Interviewer: The target is the YgiT-type zinc finger domain-containing protein from Bacteroidota. Its sequence: MKEELEINADDLAMIMGKKYDQINEIIDSCFCAHCTDRRTSIVNYKLYLNRLDDVILKGRCAKCNTPVNRYIETGENNEMACVAQHIRMIIKKYRKIKA
The starting design, a minibinder of 89 residues: GLEGLEVIYAVTVVSMRTGEEYVIQLYVDRETDRPYIFFATLDYGKPTSNLSEMPEAHRNRIRLLIREIEDELEEALEEYLEERAARQQ

A model of the two together, with the target as the first chain:
Amino acid sequence: MKEELEINADDLAMIMGKKYDQINEIIDSCFCAHCTDRRTSIVNYKLYLNRLDDVILKGRCAKCNTPVNRYIETGENNEMACVAQHIRMIIKKYRKIKA
Amino acid sequence: GLEGLEVIYAVTVVSMRTGEEYVIQLYVDRETDRPYIFFATLDYGKPTSNLSEMPEAHRNRIRLLIREIEDELEEALEEYLEERAARQQ
């Protein structure tokens, strides 16, 4: 079973800390399977935290609108993984209370 | 080689431990419709189907990520095959 938790941009900024300064470079350095030059920016994306404490952007190619995923291995950084785990706990508790 | 293969899905990955990037790509043989998974680093450009040719730092993460994206790989292949079948009408 795939466990992906939708997060927002503030969550990502918290997870990445100082590395969030790189986010625009990351967004602009995506591989597109369908574009001739294979390079694109991801647009109209949503953010997800997976069970590895990694962040996934799921969106569209800015050039041809085909689905594109961008993956940030935040779970491999101990400080980032710790923040991701806290965010997961807060979101699950908050969503359970609201339901 | 990549002769006769078409890339139909890719995910671009950056490590927050090392800052290094890699791509996992799904190719399909246009004649047989068989899928193949390839790997590349962005700095060196040439895809390989042999995981042992990727840097050691990426190998374990690539194995884990393939399991995480299995559904996306299957969906990409299904969409390709449906689109191809529609063109043959």
């Amino acid at each position: 079973m795939k466990e992906e938790l939708e997060i927002n941009a503030d969550d990502l900024a918290m997870i990445m800390g100082k590395k969030y300064d790189q986010i625009n470079e990351i967004i602009d350095s995506c591989f597109c399977a369908h574009c001739t030059d294979r390079r694109t920016s991801i647009v109209n994306y949503k953010l997800y935290l997976n069970r590895l404490d990694d962040v996934i952007l799921k969106g569209r190619c800015a050039k041809c609108n085909t689905p594109v995923n961008r993956y940030i291995e935040t779970g491999e950084n101990n400080e980032m993984a710790c923040v991701a785990q806290h965010i997961r706990m807060i979101i699950k508790k908050y969503r359970k209370i609201k339901a | 080689g990549l002769e006769g293969l078409e890339v139909i899905y890719a995910v671009t990955v950056v490590s927050m431990r090392t800052g290094e990037e890699y791509v996992i790509q799904l190719y399909v043989d246009r004649e047989t419709d068989r899928p193949y998974i390839f790997f590349a680093t962005l700095d060196y450009g040439k895809p390989t189907s042999n995981l042992s040719e990727m840097p050691e730092a990426h190998r374990n993460r690539i194995r884990l990520l393939i399991r995480e994206i299995e559904d996306e790989l299957e969906e990409a292949l299904e969409e390709y095959l449906e689109e191809r079948a529609a063109r043959q009408q």
Structures here are computed, and every effect on binding is read from a computational interface score, not from an experiment. With the starting design as the first running best, one mutant pairs isoleucine 8 to leucine, on the binder's first strand, with leucine 65 to tryptophan, on its helix. What happens?

Designer: Predicted binding is strongly reduced, so the starting design stays the running best. Leu65 lies against the target's Tyr71. Trp65 does too, and adds contacts with the target's Asp54 and Glu73, including a hydrogen bond to Glu73. Residue 8 hardly meets the target in either version. The extra contacts don't explain the drop. Tryptophan's bulk may fit poorly here, but the two edits aren't separated.

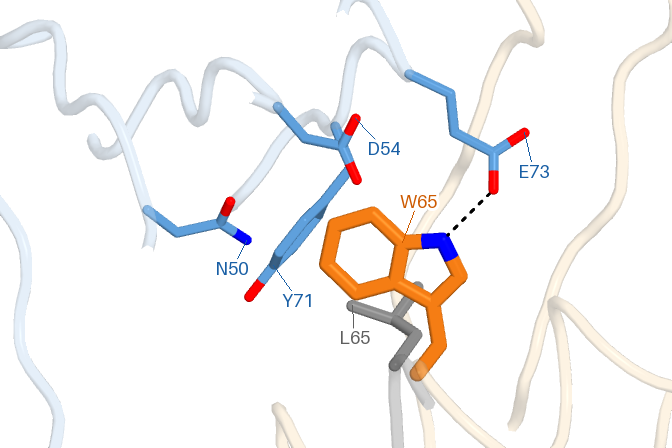
Leucine 65 to tryptophan, with the old side chain in gray, the new one in orange and the target's Asn50, Asp54, Tyr71 and Glu73 in blue. In every panel, a dashed line is a polar contact in that particular model; the text goes by what most predictions agree on, which may be fewer bonds.

Interviewer: The next mutant has glutamate 21 to aspartate, on the second strand, and leucine 65 to aspartate. Does the running best change?

Designer: No, predicted binding is essentially unchanged, and neither edit is kept. Asp21 holds the salt bridge that Glu21 makes with the target's Arg70, as its like charge would suggest. Asp65 gives up the packing against Tyr71 and sits near two target acids, Asp54 and Glu73. That ought to cost something, and the contacts don't show why it doesn't.

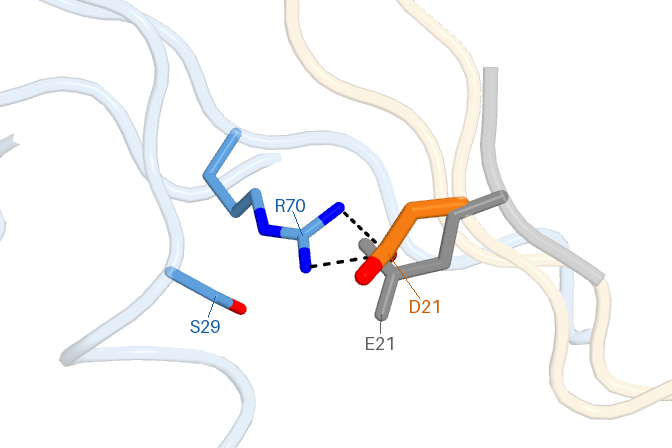
Glutamate 21 to aspartate, near the target's Ser29 and Arg70.

Interviewer: Now glutamine 25 to methionine, also on the second strand?

Designer: Unchanged, by prediction, so Gln25 stays. Both side chains rest on the target's Phe31. Probably either one is long enough to cover that aromatic ring.

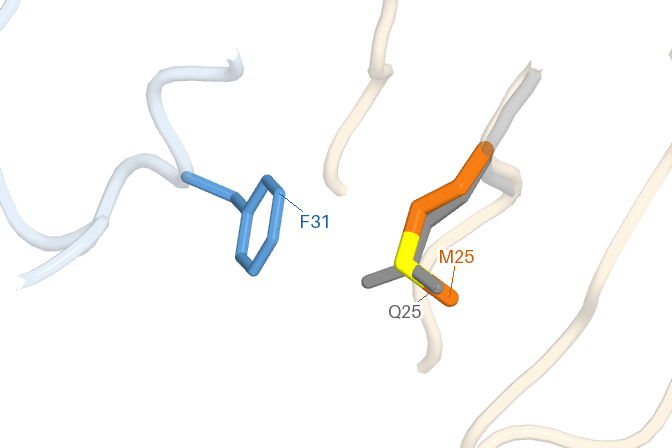
Glutamine 25 to methionine, beside the target's Phe31.

Interviewer: And valine 11 to alanine, on the first strand?

Designer: This one also leaves predicted binding about where it was, and the running best keeps Val11. Valine touches the target's Asn69, while alanine touches Tyr71 instead. One small nonpolar side chain replaces another, which may be why little changes.

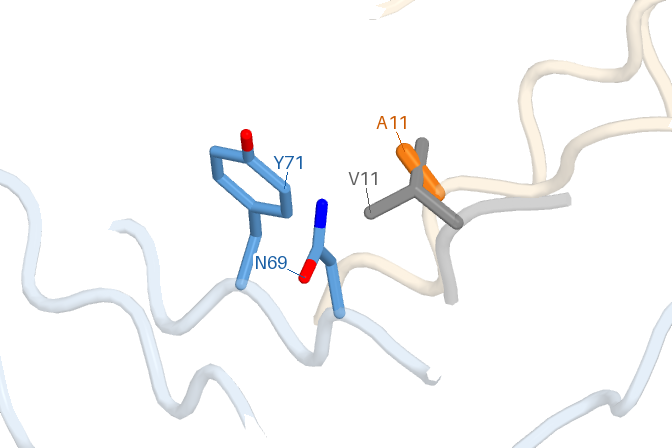
Valine 11 to alanine, near the target's Asn69 and Tyr71.

Interviewer: Valine 7 to leucine, near the start of that strand?

Designer: Predicted binding is improved, and Leu7 is carried forward in a new running best. Val7 reaches only the target's Ala33, whereas Leu7 covers Phe31, Ala33 and Arg38. The larger nonpolar side chain likely buries more of this patch.

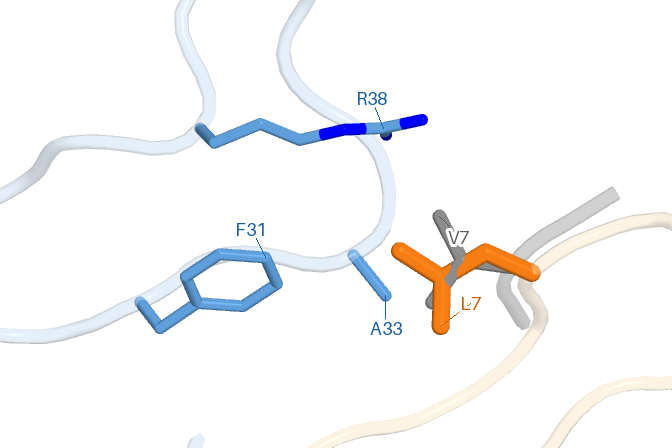
Valine 7 to leucine, with the target's Phe31, Ala33 and Arg38.

Interviewer: On top of Leu7, a mutant combines threonine 12 to serine, on the first strand, with valine 23 to isoleucine, on the second. The result?

Designer: Predicted binding is unchanged, so neither edit is adopted. Ser12 keeps the side-chain hydrogen bond to the backbone of the target's Phe31 but loses contact with Cys30. Ile23 sits on Phe31 just as Val23 does. Both swaps preserve polarity, which probably explains the small effect.

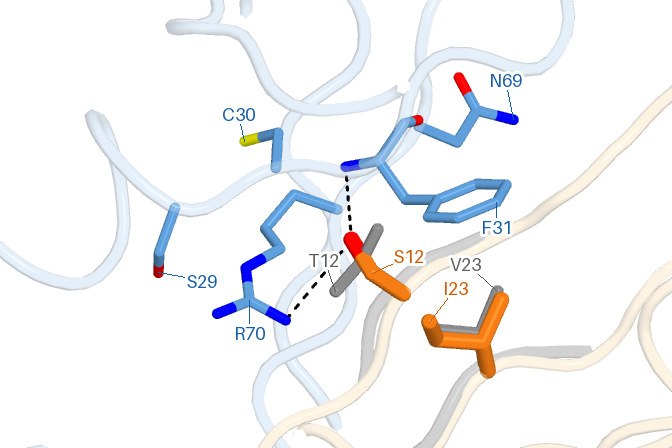
Threonine 12 to serine and valine 23 to isoleucine, around the target's Ser29, Cys30, Phe31, Asn69 and Arg70.

Interviewer: Then leucine 65 to isoleucine together with glutamate 72 to aspartate, both on the helix?

Designer: Improved, according to the prediction, and both edits join the running best. Ile65 keeps Tyr71 and also meets Glu73 on the target. Glu72 hydrogen-bonds to the target's Asn69 and Tyr71; Asp72 trades those bonds for a salt bridge with Lys58, though it still lies near the like charge of Glu4. The new charge pair may help, but the gain can't be assigned to either edit.

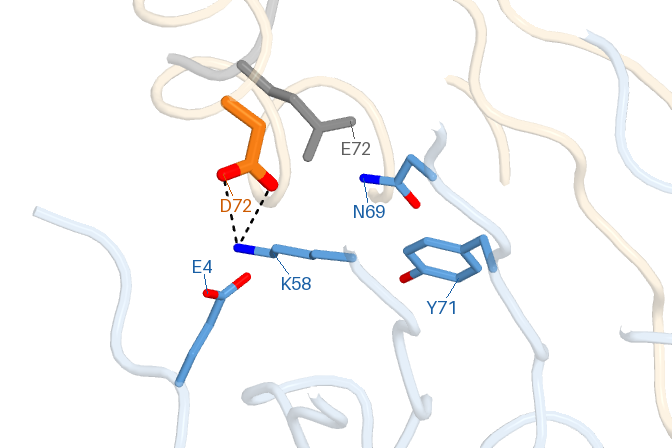
Glutamate 72 to aspartate, with the target's Glu4, Lys58, Asn69 and Tyr71.

Interviewer: Back to the second strand, with glutamate 21 to serine?

Designer: Predicted binding stays about the same, and Glu21 remains. The salt bridge with the target's Arg70 becomes a hydrogen bond from Ser21. A polar partner for that arginine seems to be enough.

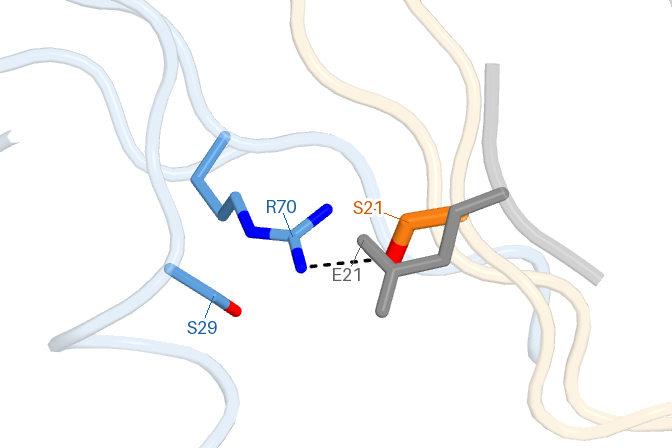
Glutamate 21 to serine, near the target's Ser29 and Arg70.

Interviewer: What about serine 15 to aspartate, at the end of the first strand, with aspartate 72 back to glutamate?

Designer: Predicted binding is reduced, and the running best stands. Residue 15 only grazes the target: Ser15 is near Glu73 and Glu76, Asp15 near Glu73 alone. Glu72 returns to Asn69 and Tyr71 and gives up the salt bridge with Lys58. Losing that charge pair is one plausible cause, but the new acid at 15 could matter too.

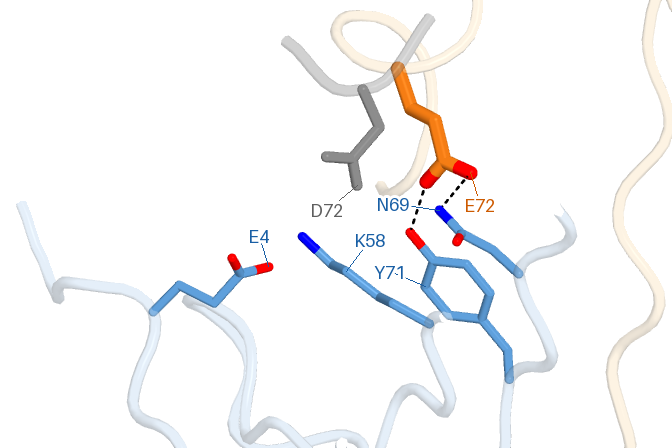
Aspartate 72 to glutamate, with the target's Glu4, Lys58, Asn69 and Tyr71.

Interviewer: A mutant now changes two arginines: arginine 17 to glutamate, in the loop after the first strand, and arginine 61 to threonine, on the helix.

Designer: A large loss: predicted binding is strongly reduced, and both arginines stay. Arg17 lies along the target's Glu76. Glu17 instead touches Gly75 and hydrogen-bonds to the backbone of Glu76 and to Asn78. Arg61 forms salt bridges with the target's Asp54, Glu73 and Glu76, while Thr61 has no lasting contact. Removing positive charge from an acidic patch is the likely reason, though the shares of the two edits are unknown.

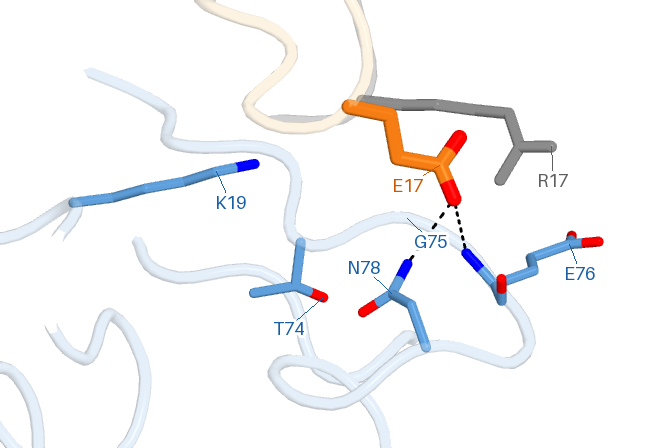
Arginine 17 to glutamate, around the target's Lys19, Thr74, Gly75, Glu76 and Asn78.

Interviewer: Threonine 12 to phenylalanine, combined with glutamate 68 to proline on the helix?

Designer: Predicted binding is reduced, and neither edit is kept. Phe12 covers the target's Cys30, Phe31, Arg39 and Arg70, but loses Thr12's side-chain bond to the backbone of Phe31. Pro68 gives up Glu68's salt bridge with Arg51 and touches Asn50 and Leu52. Phenylalanine may simply be too large for position 12, but the pair hides which edit costs more.

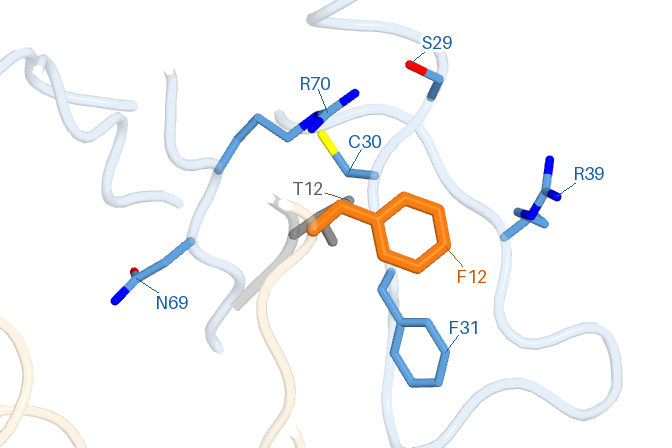
Threonine 12 to phenylalanine, with the target's Ser29, Cys30, Phe31, Arg39, Asn69 and Arg70.

Interviewer: Position 7 again, with leucine 7 to glutamine?

Designer: No real change in predicted binding, so Leu7 stays in the running best. Leu7 now rests on the target's Phe31 and Ala33; Gln7 keeps only Ala33. The contacts alone would suggest a loss, and they don't explain its absence.

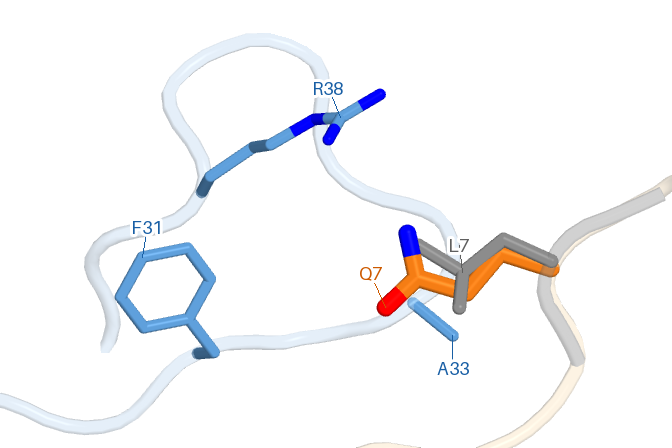
Leucine 7 to glutamine, near the target's Phe31, Ala33 and Arg38.

Interviewer: Glutamate 68 to methionine, with aspartate 71 to glycine, both on the helix?

Designer: Predicted binding is strongly reduced, and both edits are dropped. Met68 loses the salt bridge with the target's Arg51, keeps Leu52 and gains Asp54, Tyr71 and Glu73. Asp71 only brushes the target's Met1 and Lys2, and Gly71 has no steady contact. A nonpolar side chain beside two acids may be a poor match, but the edits aren't separated.

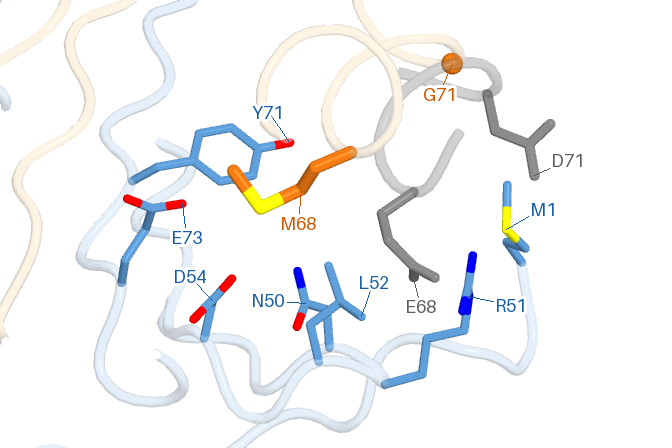
Glutamate 68 to methionine and aspartate 71 to glycine, with the target's Met1, Asn50, Arg51, Leu52, Asp54, Tyr71 and Glu73.

Interviewer: Threonine 12 to proline?

Designer: Predicted binding is unchanged, and Thr12 is retained. Pro12 cannot keep the side-chain hydrogen bond to the backbone of the target's Phe31, but it packs against Phe31, Asn69 and Arg70. Those nonpolar contacts may make up for the lost bond.

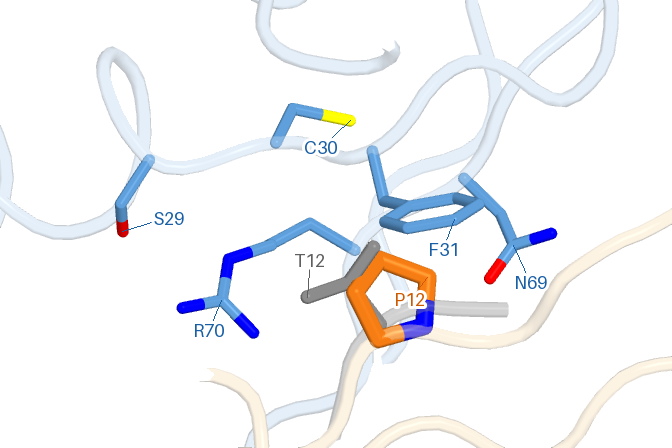
Threonine 12 to proline, near the target's Ser29, Cys30, Phe31, Asn69 and Arg70.

Interviewer: Aspartate 71 to phenylalanine, by itself?

Designer: About the same predicted binding, so Asp71 stays. Its faint contact with the target's Met1 and Lys2 disappears, and Phe71 finds no steady replacement. There was probably little to lose.

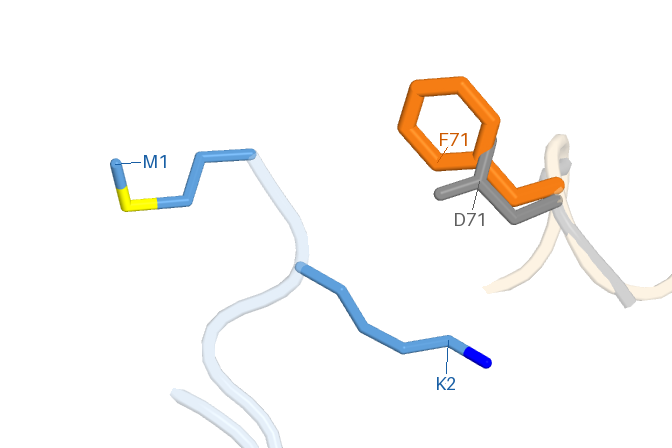
Aspartate 71 to phenylalanine, near the target's Met1 and Lys2.

Interviewer: Serine 15 to tyrosine, with arginine 67 to glutamate on the helix?

Designer: Predicted binding is strongly reduced, and the running best is untouched. Tyr15 presses against the target's Glu73 and Glu76, which Ser15 merely grazes. Residue 67 has no steady contact in either form. A bulky aromatic ring against two acids may suit this spot badly, though the charge reversal at 67 can't be cleared.

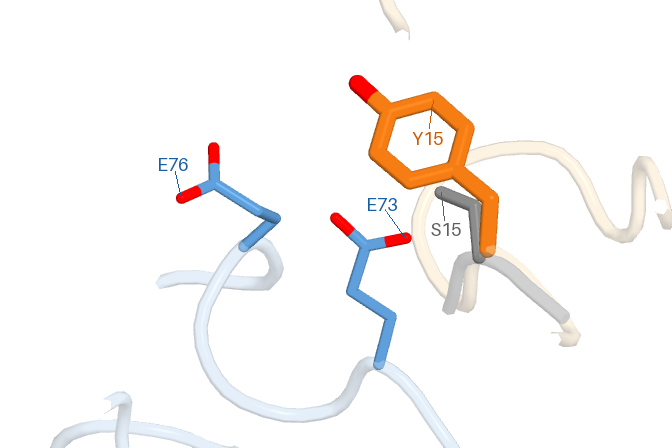
Serine 15 to tyrosine, beside the target's Glu73 and Glu76.

Interviewer: Valine 11 to alanine returns, now with aspartate 72 to glycine?

Designer: Again a strong reduction in predicted binding, and both edits are rejected. Val11 touches the target's Asn69 and Tyr71, while Ala11 barely reaches Asn69. Gly72 has no side chain to pair with Lys58, so that salt bridge is gone. Alanine 11 was neutral alone in an earlier running best, which points to the lost charge at 72 without proving it.

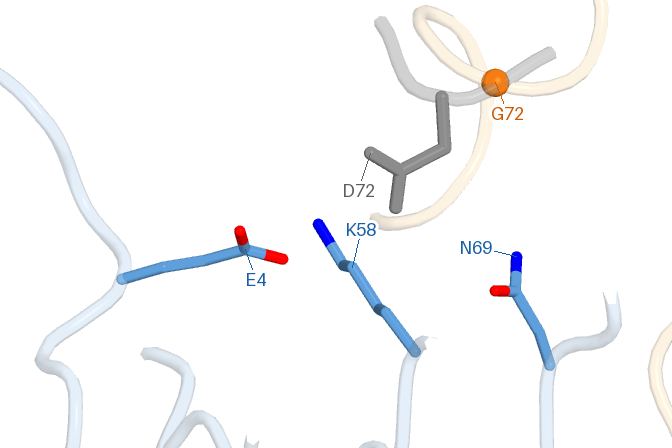
Aspartate 72 to glycine, with the target's Glu4, Lys58 and Asn69.

Interviewer: Leucine 7 to tyrosine and tyrosine 9 to threonine, both on the first strand?

Designer: Predicted binding is improved, and both edits enter the running best. Tyr7 spans the target's Phe31, Cys32, Ala33 and His34, more than Leu7 covers. Tyr9 touches Pro67 and Asn69 and hydrogen-bonds to Asn69; Thr9 keeps Pro67 and bonds to its backbone. The broad aromatic side chain at 7 may account for the gain, but the edits are tested only together.

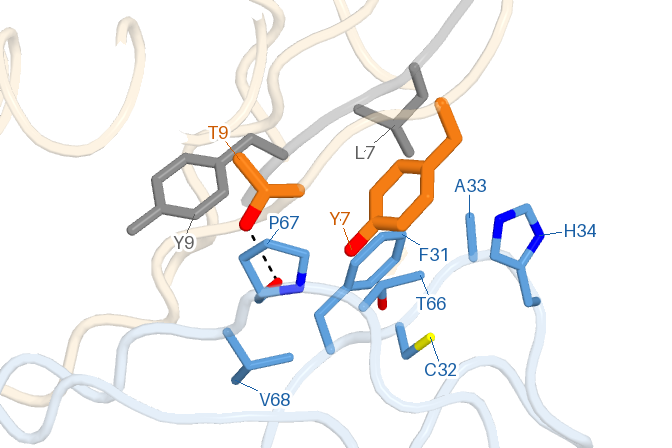
Leucine 7 to tyrosine and tyrosine 9 to threonine, with the target's Phe31, Cys32, Ala33, His34, Thr66, Pro67 and Val68.

Interviewer: Glutamate 68 to glutamine, with aspartate 72 to serine?

Designer: Predicted binding is unchanged, so Glu68 and Asp72 remain. Gln68 loses the salt bridge with the target's Arg51 but touches Asn50 and Leu52. Ser72 replaces the salt bridge with Lys58 by a hydrogen bond. Polar side chains seem able to stand in for the charged ones here.

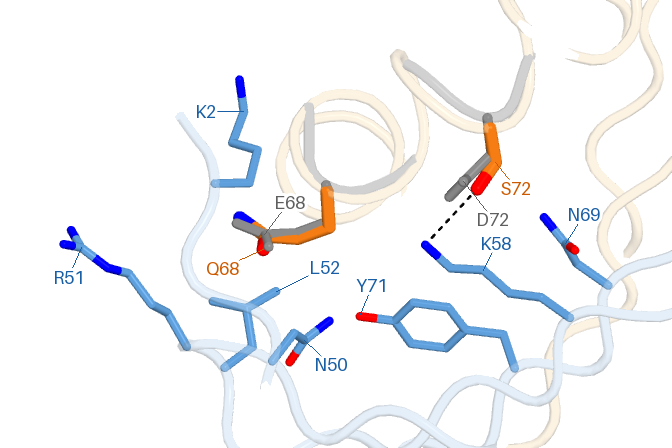
Glutamate 68 to glutamine and aspartate 72 to serine, with the target's Lys2, Asn50, Arg51, Leu52, Lys58, Asn69 and Tyr71.

Interviewer: Which design finishes as the overall best?

Designer: The one with tyrosine 7, threonine 9, isoleucine 65 and aspartate 72. Its predicted binding is greatly improved over the starting design. Its sequence: GLEGLEYITAVTVVSMRTGEEYVIQLYVDRETDRPYIFFATLDYGKPTSNLSEMPEAHRNRIRLIIREIEDDLEEALEEYLEERAARQQ

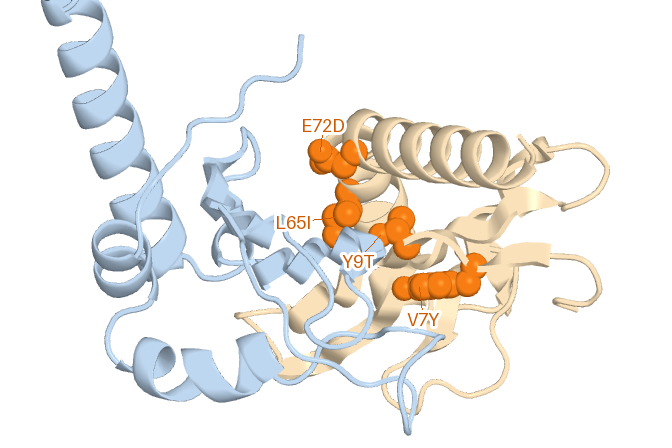
The whole final complex, with the target in pale blue, the binder in pale orange and the side chains that differ from the start as orange spheres.

Interviewer: So what does this target want from a binder?

Designer: The predictions favor a first strand that pairs, backbone to backbone, with the target's strand around Asn69 to Glu73. At position 7, a large nonpolar or aromatic side chain suits the patch around Phe31 and Ala33, although glutamine is tolerated once. Position 12 accepts threonine, serine or proline; phenylalanine appears only in a weaker pair. Positions 23 and 25 need only cover Phe31, and position 21 needs a polar partner for Arg70.

On the helix, isoleucine at 65 is favored against Tyr71, with tryptophan suspect. Position 72 favors a short polar side chain that reaches Lys58: aspartate or serine, rather than glycine or perhaps glutamate. Position 68 does well with glutamate or glutamine, while methionine and proline appear only in losing pairs.

Arginines at 17 and 61 suit the acidic patch of Asp54, Glu73 and Glu76, and losing both is costly. Near those acids, the predictions advise against added negative charge or bulk at position 15, with the caution that both were tried only alongside other edits.